# Nanobody mutants against an aldehyde-activating protein

Target, an aldehyde-activating protein from Pseudomonadota (possibly a single domain): MNVTGGCLCKAVRFEIAAAPITARTCWCRLCQYVGAGSATVNVVFPKSAAKVTGSSAVYRCIADSGAHMNRSFCATCGTHLFSEAEERPHLLIVRAGTLDDPEIGKPEMTIWTKTAPSWACFDPALPQHEGPAPPAK

Starting nanobody, numbered sequentially along the chain: QVQLQESGGGLVQAGGSLRLSCKASGITDSIRITTWYRQAPGKERELVALISRDGDKYTVDSVKGRFTISRDNVQNTVYLEMNNLKPEDTAVYYCNALDGITLGEYWGQGTQVTVSS

This is the structural model for those sequences.
């Protein structure tokens, strides 16, 4: 599978030679800042399968999970594209809205529901977690 | 709690074939992507092929048409069939698995493939 996408102005483009590992709707507060009043849908890929063209700006922060996150966005059009945890360098997280085919980003669970506003709507068919996704057993 | 074991490597003459196996054991039901990498002496590890749980496949252009990745879900084994081998295919081949729940990464120990001219 070859997944493609980029920012609104197309200055940053990507190709990923893999299906997603998973996709998640995240209601943590930092993801709400990215989602402009909503959650983000974060699509997880093996970083080794990704090729990115163009340059993006990077905002470094600490996520609610405690991870050291590099959040990439297009400096020209403002589109948020990627996040990468320094603790998990094998992963590239892509914002579902940047996918050329957004159906690839269908979420499999909702996380950080504890910090969602009271008016948030959750897909009742999906597993929900108050904090991060559960750890490996 | 996943262990990966590669097998099937060896010495082969150019033009020959090998089939590598990557058998997964432990708690494997959340593994979403299995990938074959290779690393030649003095070079960085590179992606060769990958297969998703749903059967989506990718093979890099340098081996496309010669290498085929497949999986047997009953045996929890992913195969790399390598045909028309060339000396530049000489490398240690590593199996990698990515978990869709924990997002963790597992590696095998590697199997040597040596292609003589």
């Amino acid at each position: 599978m070859n997944v493609t996408g980029g920012c609104l102005c197309k200055a940053v483009r990507f190709e990923i030679a893999a299906a997603p590992i998973t996709a998640r709707t995240c209601w943590c507060r930092l993801c709400q800042y990215v989602g402009a009043g909503s959650a983000t849908v974060n699509v997880v890929f093996p970083k080794s399968a990704a090729k990115v063209t163009g340059s993006s700006a990077v905002y470094r922060c600490i996520a609610d999970s405690g991870a050291h996150m590099n959040r990439s966005f297009c400096a020209t059009c403002g589109t948020h594209l990627f996040s990468e945890a320094e603790e998990r360098p094998h992963l590239l997280i892509v914002r579902a809205g940047t996918l050329d085919d957004p159906e690839i980003g269908k979420p499999e669970m909702t996380i950080w529901t504890k910090t969602a506003p009271s008016w948030a709507c959750f897909d009742p068919a999906l597993p929900q977690h108050e904090g991060p996704a559960p750890p490996a057993k | 709690q996943v262990q990966l074991q590669e097998s099937g490597g060896g010495l082969v003459q150019a033009g020959g074939s090998l089939r590598l196996s990557c058998k997964a054991s432990g708690i494997t039901d959340s593994i979403r992507i299995t990938t074959w990498y290779r690393q030649a002496p003095g070079k960085e590890r590179e992606l060769v092929a990958l297969i998703s749980r749903d059967g989506d496949k990718y093979t890099v252009d340098s081996v496309k048409g010669r290498f085929t990745i497949s999986r047997d879900n009953v045996q929890n084994t992913v195969y790399l069939e390598m045909n028309n081998l060339k000396p530049e295919d000489t490398a240690v081949y590593y199996c990698n698995a990515l978990d869709g729940i924990t997002l963790g990464e597992y590696w095998g120990q590697g199997t040597q493939v040596t292609v003589s001219s």

All structures and effects on binding were computed rather than measured.

## Mutant 1

Asp56Thr with Asp99Leu was predicted to be very harmful. In the starting nanobody, Asp56 in CDR2 had only grazed the target's Met1 and Ala19, and Asp99 in CDR3 its Ile21. The mutant could not be placed reliably on the target, a loss that such faint contacts did not explain.

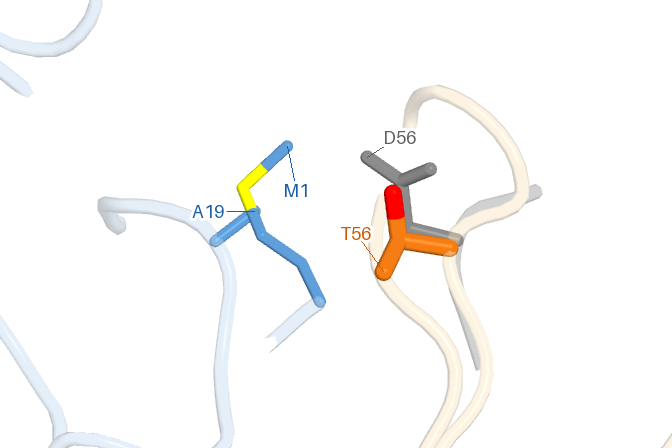
Asp56Thr overlaid on the earlier pose near target Met1 and Ala19, with the old side chain gray, the new one orange and target residues blue. Each close-up shows one of several predicted models, with close polar atoms joined by dashes; only those that persist from model to model count as bonds in the text.

## Mutant 2

Tyr58His and Leu103Tyr together underperformed the starting design by a wide margin in silico. Tyr58 in CDR2 had rested on target Ala17, while Leu103 in CDR3 had packed against target Arg24, Val44 and Leu91 and hydrogen-bonded through its backbone to His90. No dependable pose remained. A bulky phenol may have fitted that largely nonpolar site poorly, although His58 could also have contributed.

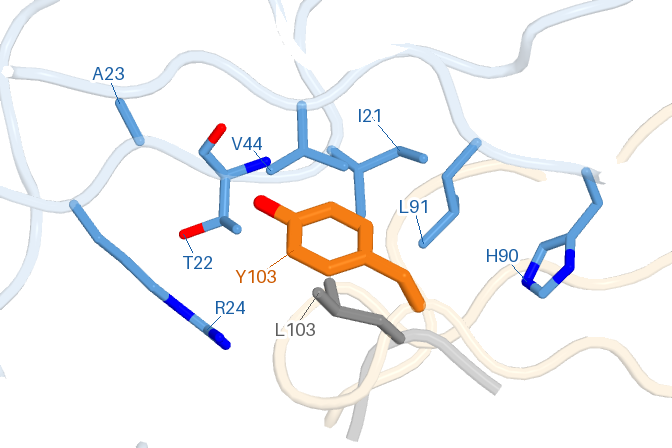
Leu103Tyr overlaid on the earlier pose, among target Arg24, Val44, His90 and Leu91.

## Mutant 3

The combination of Ile33Leu, Asp99Asn and Gly100Gln was predicted to be highly harmful, and its binding mode was uncertain. Ile33 in CDR1 had lain against target Ile21 and Pro46, Asp99 had brushed Ile21, and the backbone of Gly100 had hydrogen-bonded to target Arg24. Glycine allows backbone angles that other residues disfavor, so replacing it may have distorted CDR3.

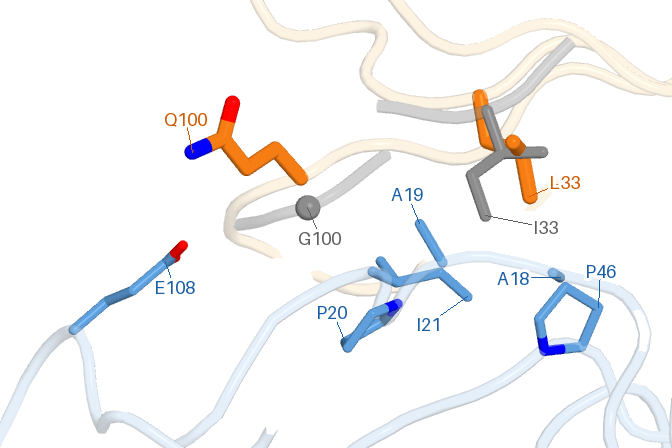
Ile33Leu and Gly100Gln, with target residues including Ile21, Pro46 and Glu108.

## Mutant 4

A mutant carrying Lys57Ile, Asp99Leu and Leu103Tyr underperformed severely in silico. Lys57 in CDR2 and Asp99 had made only marginal contact with target Met1 and Ile21, respectively, whereas Leu103 had been well seated. No credible complex emerged. Leu99 and Tyr103 had each appeared in an earlier unfavorable mutant, so either could have been responsible.

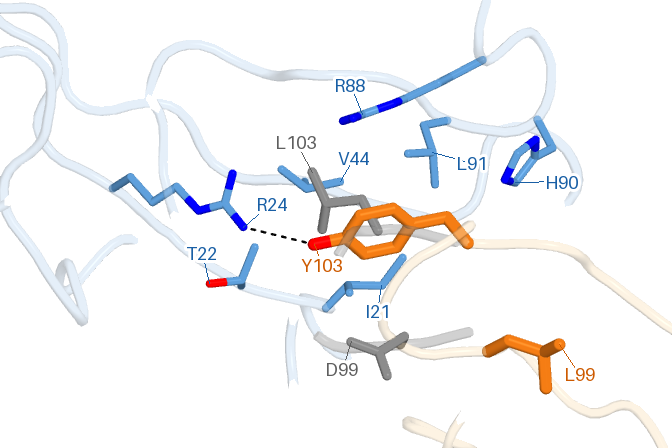
Leu103Tyr and Asp99Leu near target Ile21, Arg24, Val44 and Leu91.

## Mutant 5

Pairing Thr102Ala with Leu103Val was predicted to be very harmful. Both mutations shortened CDR3 side chains that had touched the target, Thr102 at Ala136 and Leu103 at Arg24, Val44 and Leu91. The mutant had no trustworthy pose. Valine retained the hydrophobic character of leucine but may have lacked its reach.

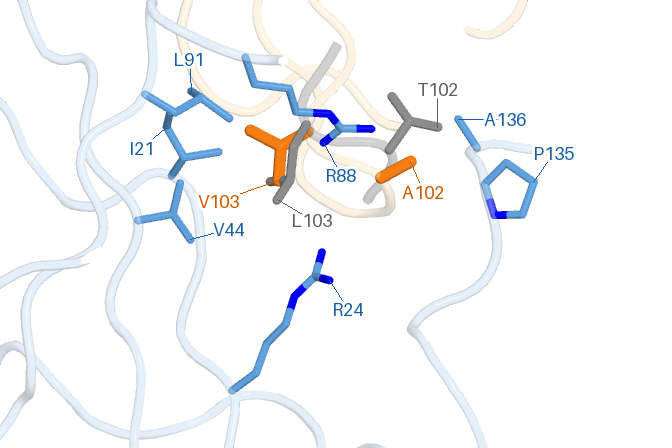
Leu103Val and Thr102Ala beside target Arg24, Val44, Leu91 and Ala136.

## Mutant 6

With Arg32Tyr and Ile101Tyr, the nanobody greatly underperformed the starting design in silico. Arg32 in CDR1 had formed a salt bridge with target Glu108, packed against Ile21 and hydrogen-bonded to the Ile21 backbone. The main chain of Ile101 had bonded to target Arg24. The mutant's placement was unresolved, plausibly in part because neutral tyrosine could not replace the charge pairing.

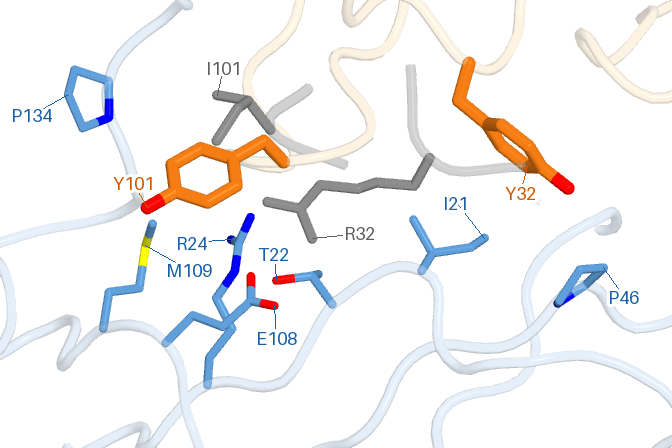
Ile101Tyr and Arg32Tyr near target Ile21, Arg24 and Glu108.

## Mutant 7

Ile101Leu combined with Thr102Tyr was predicted to be helpful. Leu101 preserved the backbone hydrogen bond to target Arg24. Where Thr102 had touched target Ala136, Tyr102 lay against Pro134 and made a backbone hydrogen bond to Arg88. Aromatic rings pack well on proline, which may explain the gain, although neither mutation was tested alone. Both were carried forward in the best design so far.

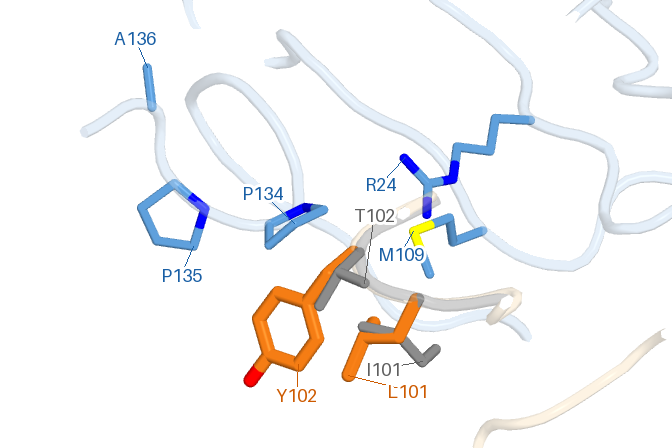
Thr102Tyr and Ile101Leu with target Arg24, Pro134, Pro135 and Ala136.

## Mutant 8

Adding Lys57Arg, Tyr58Pro and Gly100Asp to mutant 7 was predicted to be strongly harmful. Before mutation, Lys57 had skimmed target Met1, Tyr58 had covered Ala17, and the Gly100 backbone had bonded to Arg24. Afterwards, no reliable pose was found. Introducing a rigid proline and removing a flexible glycine could each have disturbed the binder's backbone.

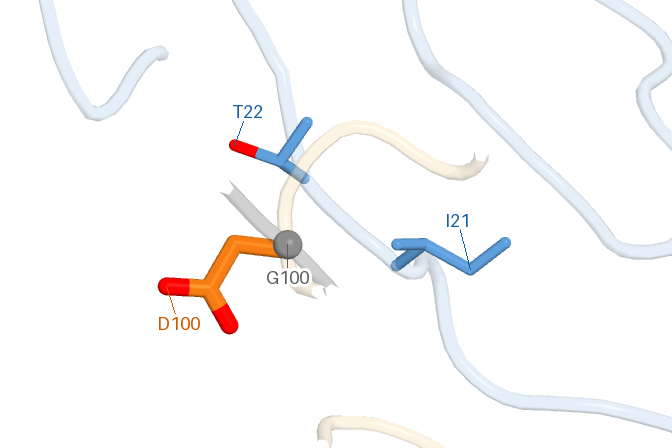
Gly100Asp overlaid on the earlier pose, next to target Ile21 and Thr22.

## Mutant 9

Tyr58Arg with Leu101Val markedly underperformed the best design so far in silico. Arg58 still contacted target Ala17, as tyrosine had. Val101 kept the backbone hydrogen bond to target Arg24 and added packing against Pro134. These contacts did not account for the large decline.

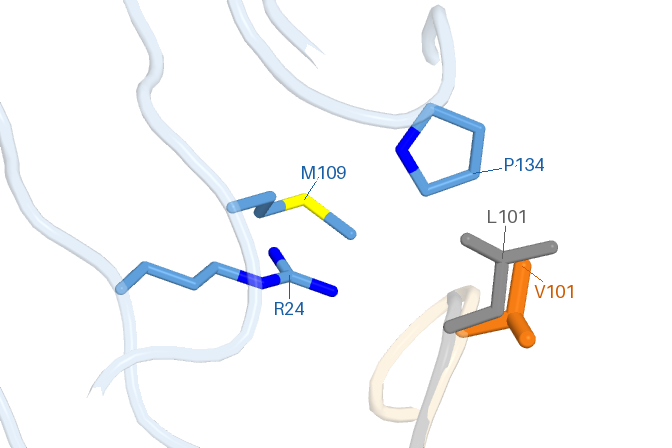
Leu101Val near target Arg24, Met109 and Pro134.

## Mutant 10

Together, Tyr58Met, Leu101Tyr and Leu103Ser were predicted to be very harmful and left the binding geometry uncertain. In mutant 7, Tyr58 had touched target Ala17, Leu101 had bonded to Arg24, and Leu103 had packed against Leu91 while its backbone bonded to His90. Small, polar serine probably could not supply that packing, but Tyr101, also present in mutant 6, was another possible cause.

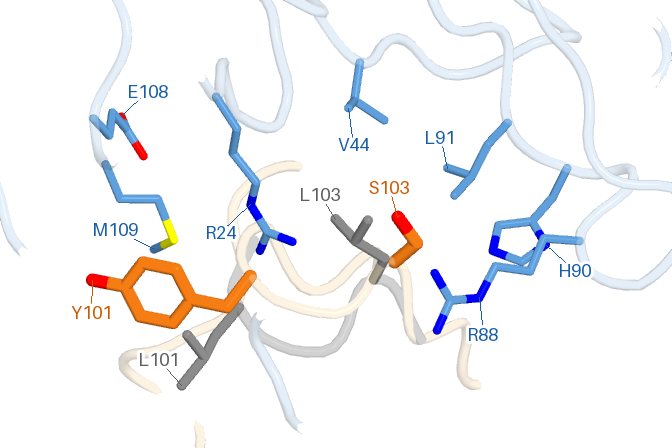
Leu103Ser and Leu101Tyr overlaid on the earlier pose, near target Arg24, His90 and Leu91.

## Mutant 11

The mutant bearing Ile33Met, Ser52Val and Leu103Tyr underperformed badly in silico. Ser52 in CDR2 had scarcely reached target Ala19, but Ile33 had packed against target Ile21 and Pro46, and Leu103 against Leu91. As with the earlier Tyr103 mutants, no convincing pose was obtained, suggesting that these nonpolar contacts depended on side-chain shape.

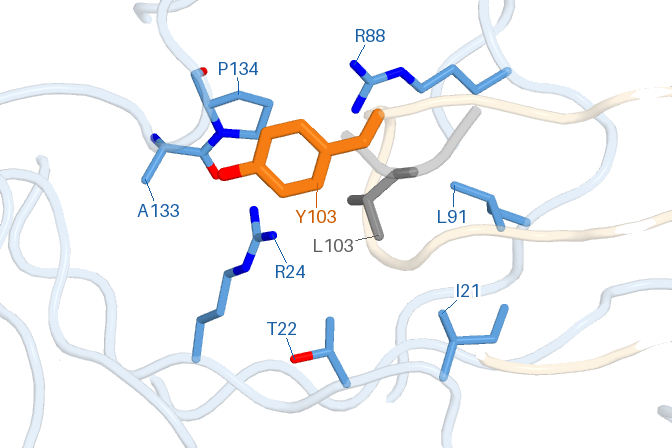
Leu103Tyr overlaid on the earlier pose, with target residues including Ile21, Arg24 and Leu91.

## Mutant 12

Asp56Gly, Lys57Leu and Tyr102Gly were jointly predicted to be harmful. Gly56 lost the packing that aspartate had made on target Met1, although Leu57 went from a glancing contact to a backbone-to-backbone hydrogen bond with that residue. Gly102 gave up the tyrosine's packing on target Pro134 and its bond to Arg88, retaining only faint contacts. Elsewhere, binder Leu47 lost contact with target Ser48, and binder Leu98 with His90. The new bond apparently did not offset these losses.

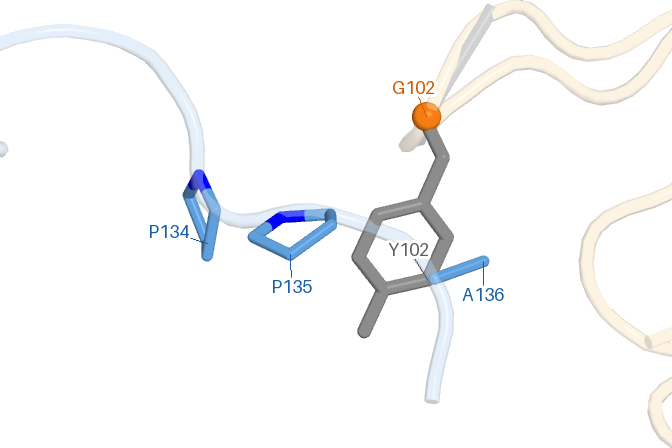
Tyr102Gly beside target Pro134, Pro135 and Ala136.

## Mutant 13

Tyr58Ser together with Glu105Gln outperformed mutant 7 in silico. Ser58 maintained the contact with target Ala17 and added a hydrogen bond to its backbone, which the short side chain seemed well placed to reach. Gln105 in CDR3 rested on target His90, as glutamate had. Binder Asp56 gained a hydrogen bond to the target's Met1 backbone and Leu101 gained packing on Pro134, while Leu98 lost contact with His90. The benefit could not be assigned to either mutation, and the mutant became the best design so far.

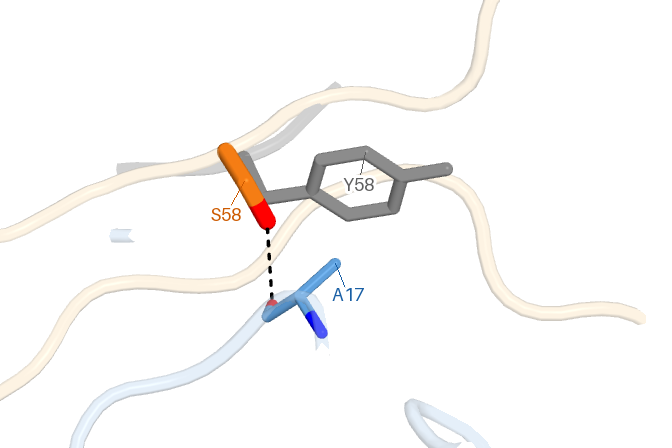
Tyr58Ser next to target Ala17.

## Mutant 14

Introducing Leu50Phe, Tyr102Asn and Leu103Phe into mutant 13 was predicted to be severely harmful. Leu50 in CDR2 had packed against target Ala18, Tyr102 along Pro134, Pro135 and Ala136, and Leu103 against Arg24 and Leu91. The mutant could not be positioned with confidence. The phenylalanines may have crowded sites suited to leucine, and asparagine offered little surface for the prolines.

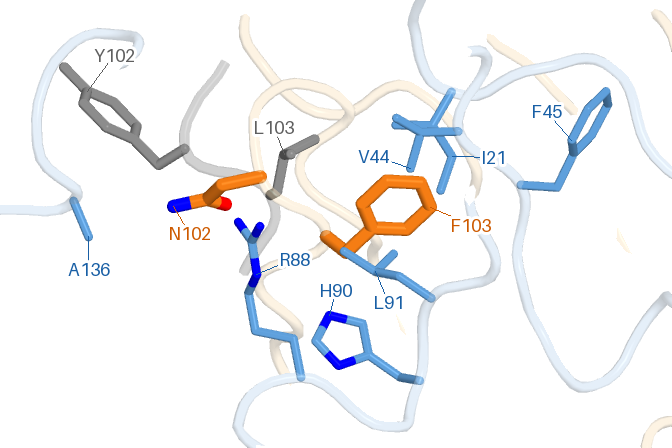
Leu103Phe and Tyr102Asn overlaid on the earlier pose, near target Val44, His90, Leu91 and Ala136.

## Mutant 15

Ser58Pro, Asp99Ser and Leu101Thr in combination underperformed heavily in silico, with no dependable pose. Proline lacked the hydroxyl with which Ser58 could bond to the target's Ala17 backbone. Threonine was shorter and more polar than Leu101, which had packed on target Pro134 and bonded to Arg24. Asp99 had only brushed target Ile21, yet every mutant replacing it had fared poorly, perhaps reflecting a role in shaping CDR3.

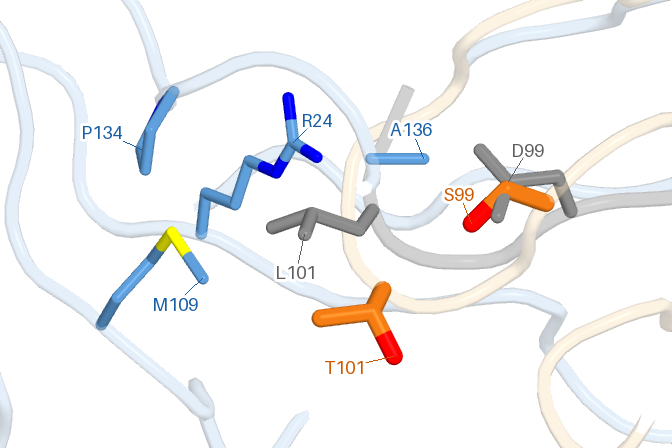
Leu101Thr and Asp99Ser near target Arg24, Pro134 and Ala136.

## Mutant 16

Ser30Thr with Gly104Asp was predicted to be harmless, performing about as well as mutant 13. Position 30 in CDR1 made no stable target contact with either side chain. Gly104 in CDR3 had grazed target His90, whereas Asp104 formed a salt bridge with Lys137. Binder Leu98 also regained contact with target His90, Tyr102 its backbone bond to Arg88, and Leu103 its packing on Val44. The added contacts brought no clear advantage, and the mutations were not retained.

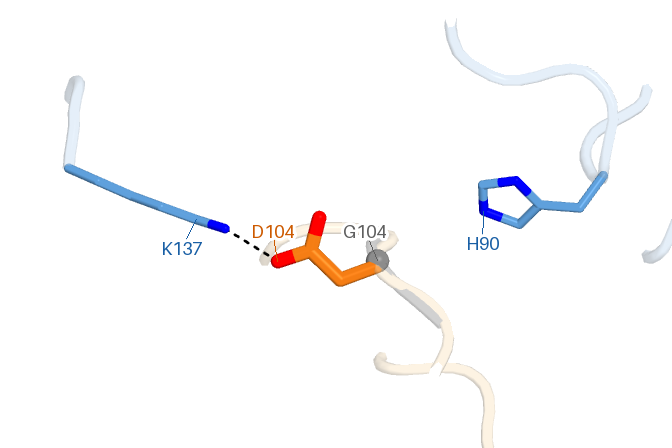
Gly104Asp with target His90 and Lys137.

## Mutant 17

The pair Leu98Glu and Leu103Ile was predicted to be very harmful, and no reliable complex was modelled. Leu98 in CDR3 had packed against target Ile21 and Pro46, a nonpolar surface where burying a carboxylate would probably be costly. Leu103 had contacted target Arg24 and Leu91, and isoleucine, though equal in size, branches closer to the backbone and may have fitted differently.

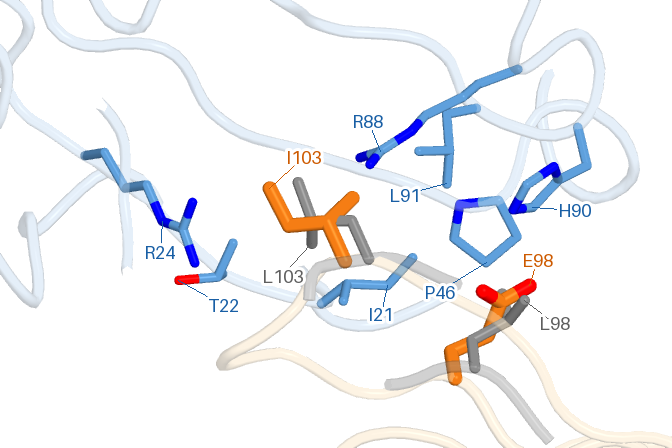
Leu103Ile and Leu98Glu among target Ile21, Arg24, Pro46 and Leu91.

## Mutant 18

Combining Asp29Glu, Leu98Ile and Gly104Asp gave a mutant that outperformed the best design so far in silico. Position 29 in CDR1 had no steady contact before or after. Ile98 stayed on target Ile21 but exchanged Pro46 for His90 and Leu91. In place of glycine's faint contact with target His90, Asp104 formed salt bridges with Arg88 and Lys137. Binder Tyr102 recovered its backbone bond to Arg88, and Leu103 its packing on Val44. Because Gly104Asp had given no clear gain in mutant 16, the improvement may have required the repacking at position 98. All three mutations were kept.

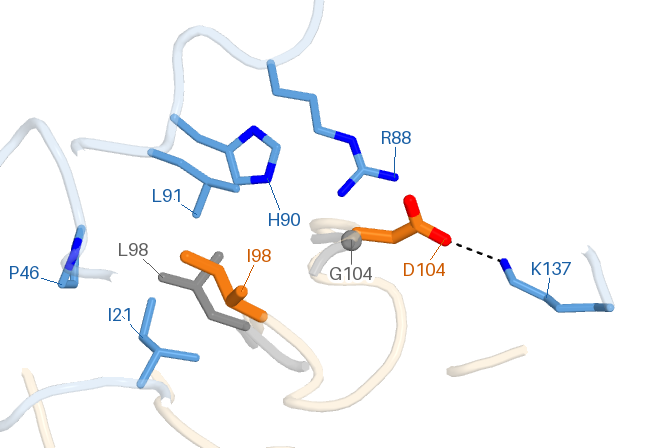
Leu98Ile and Gly104Asp with target Ile21, Pro46, Arg88, His90, Leu91 and Lys137.

## Final design and target preferences

Mutant 18 was the best design overall and far outperformed the starting nanobody in silico, with a confidently modelled interface. It carried Asp29Glu, Tyr58Ser, Leu98Ile, Ile101Leu, Thr102Tyr, Gly104Asp and Glu105Gln.

Final sequence: QVQLQESGGGLVQAGGSLRLSCKASGITESIRITTWYRQAPGKERELVALISRDGDKSTVDSVKGRFTISRDNVQNTVYLEMNNLKPEDTAVYYCNAIDGLYLDQYWGQGTQVTVSS

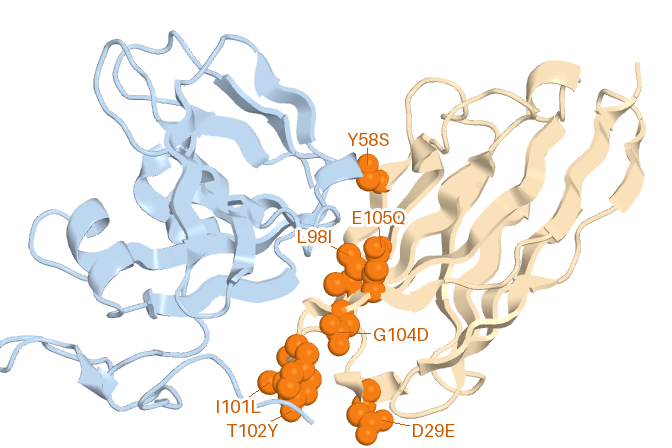
The final complex, with the target pale blue, the binder pale orange and side chains that differ from the start shown as orange spheres.

The predictions favored a binder with aliphatic side chains on the target's nonpolar surface: Ile33 on target Ile21 and Pro46, Ile98 on Ile21, His90 and Leu91, and Leu103 on Val44 and Leu91. Leu101 and the aromatic Tyr102 covered the target's proline-rich C-terminal segment, while the backbone from binder Gly100 to Leu103 hydrogen-bonded to target Arg24, Arg88 and His90.

Around this core, the favored design matched charges, with Arg32 opposite target Glu108 and Asp104 opposite Arg88 and Lys137. Short polar side chains, Asp56 and Ser58, bonded to the target backbone at Met1 and Ala17. Binder Tyr37 and Leu47 met target Ser48, Leu50 met Ala18, and Gln105 met His90.

The predictions disfavored mutants that replaced Arg32, Ile33, Asp99, Gly100 or Leu103, or that placed proline or arginine at binder position 58, glutamate at 98, tyrosine, valine or threonine at 101, or a small residue at 102. Because every mutant combined mutations, these single-position preferences remained inferences, with the retention of Leu103 the most consistently supported.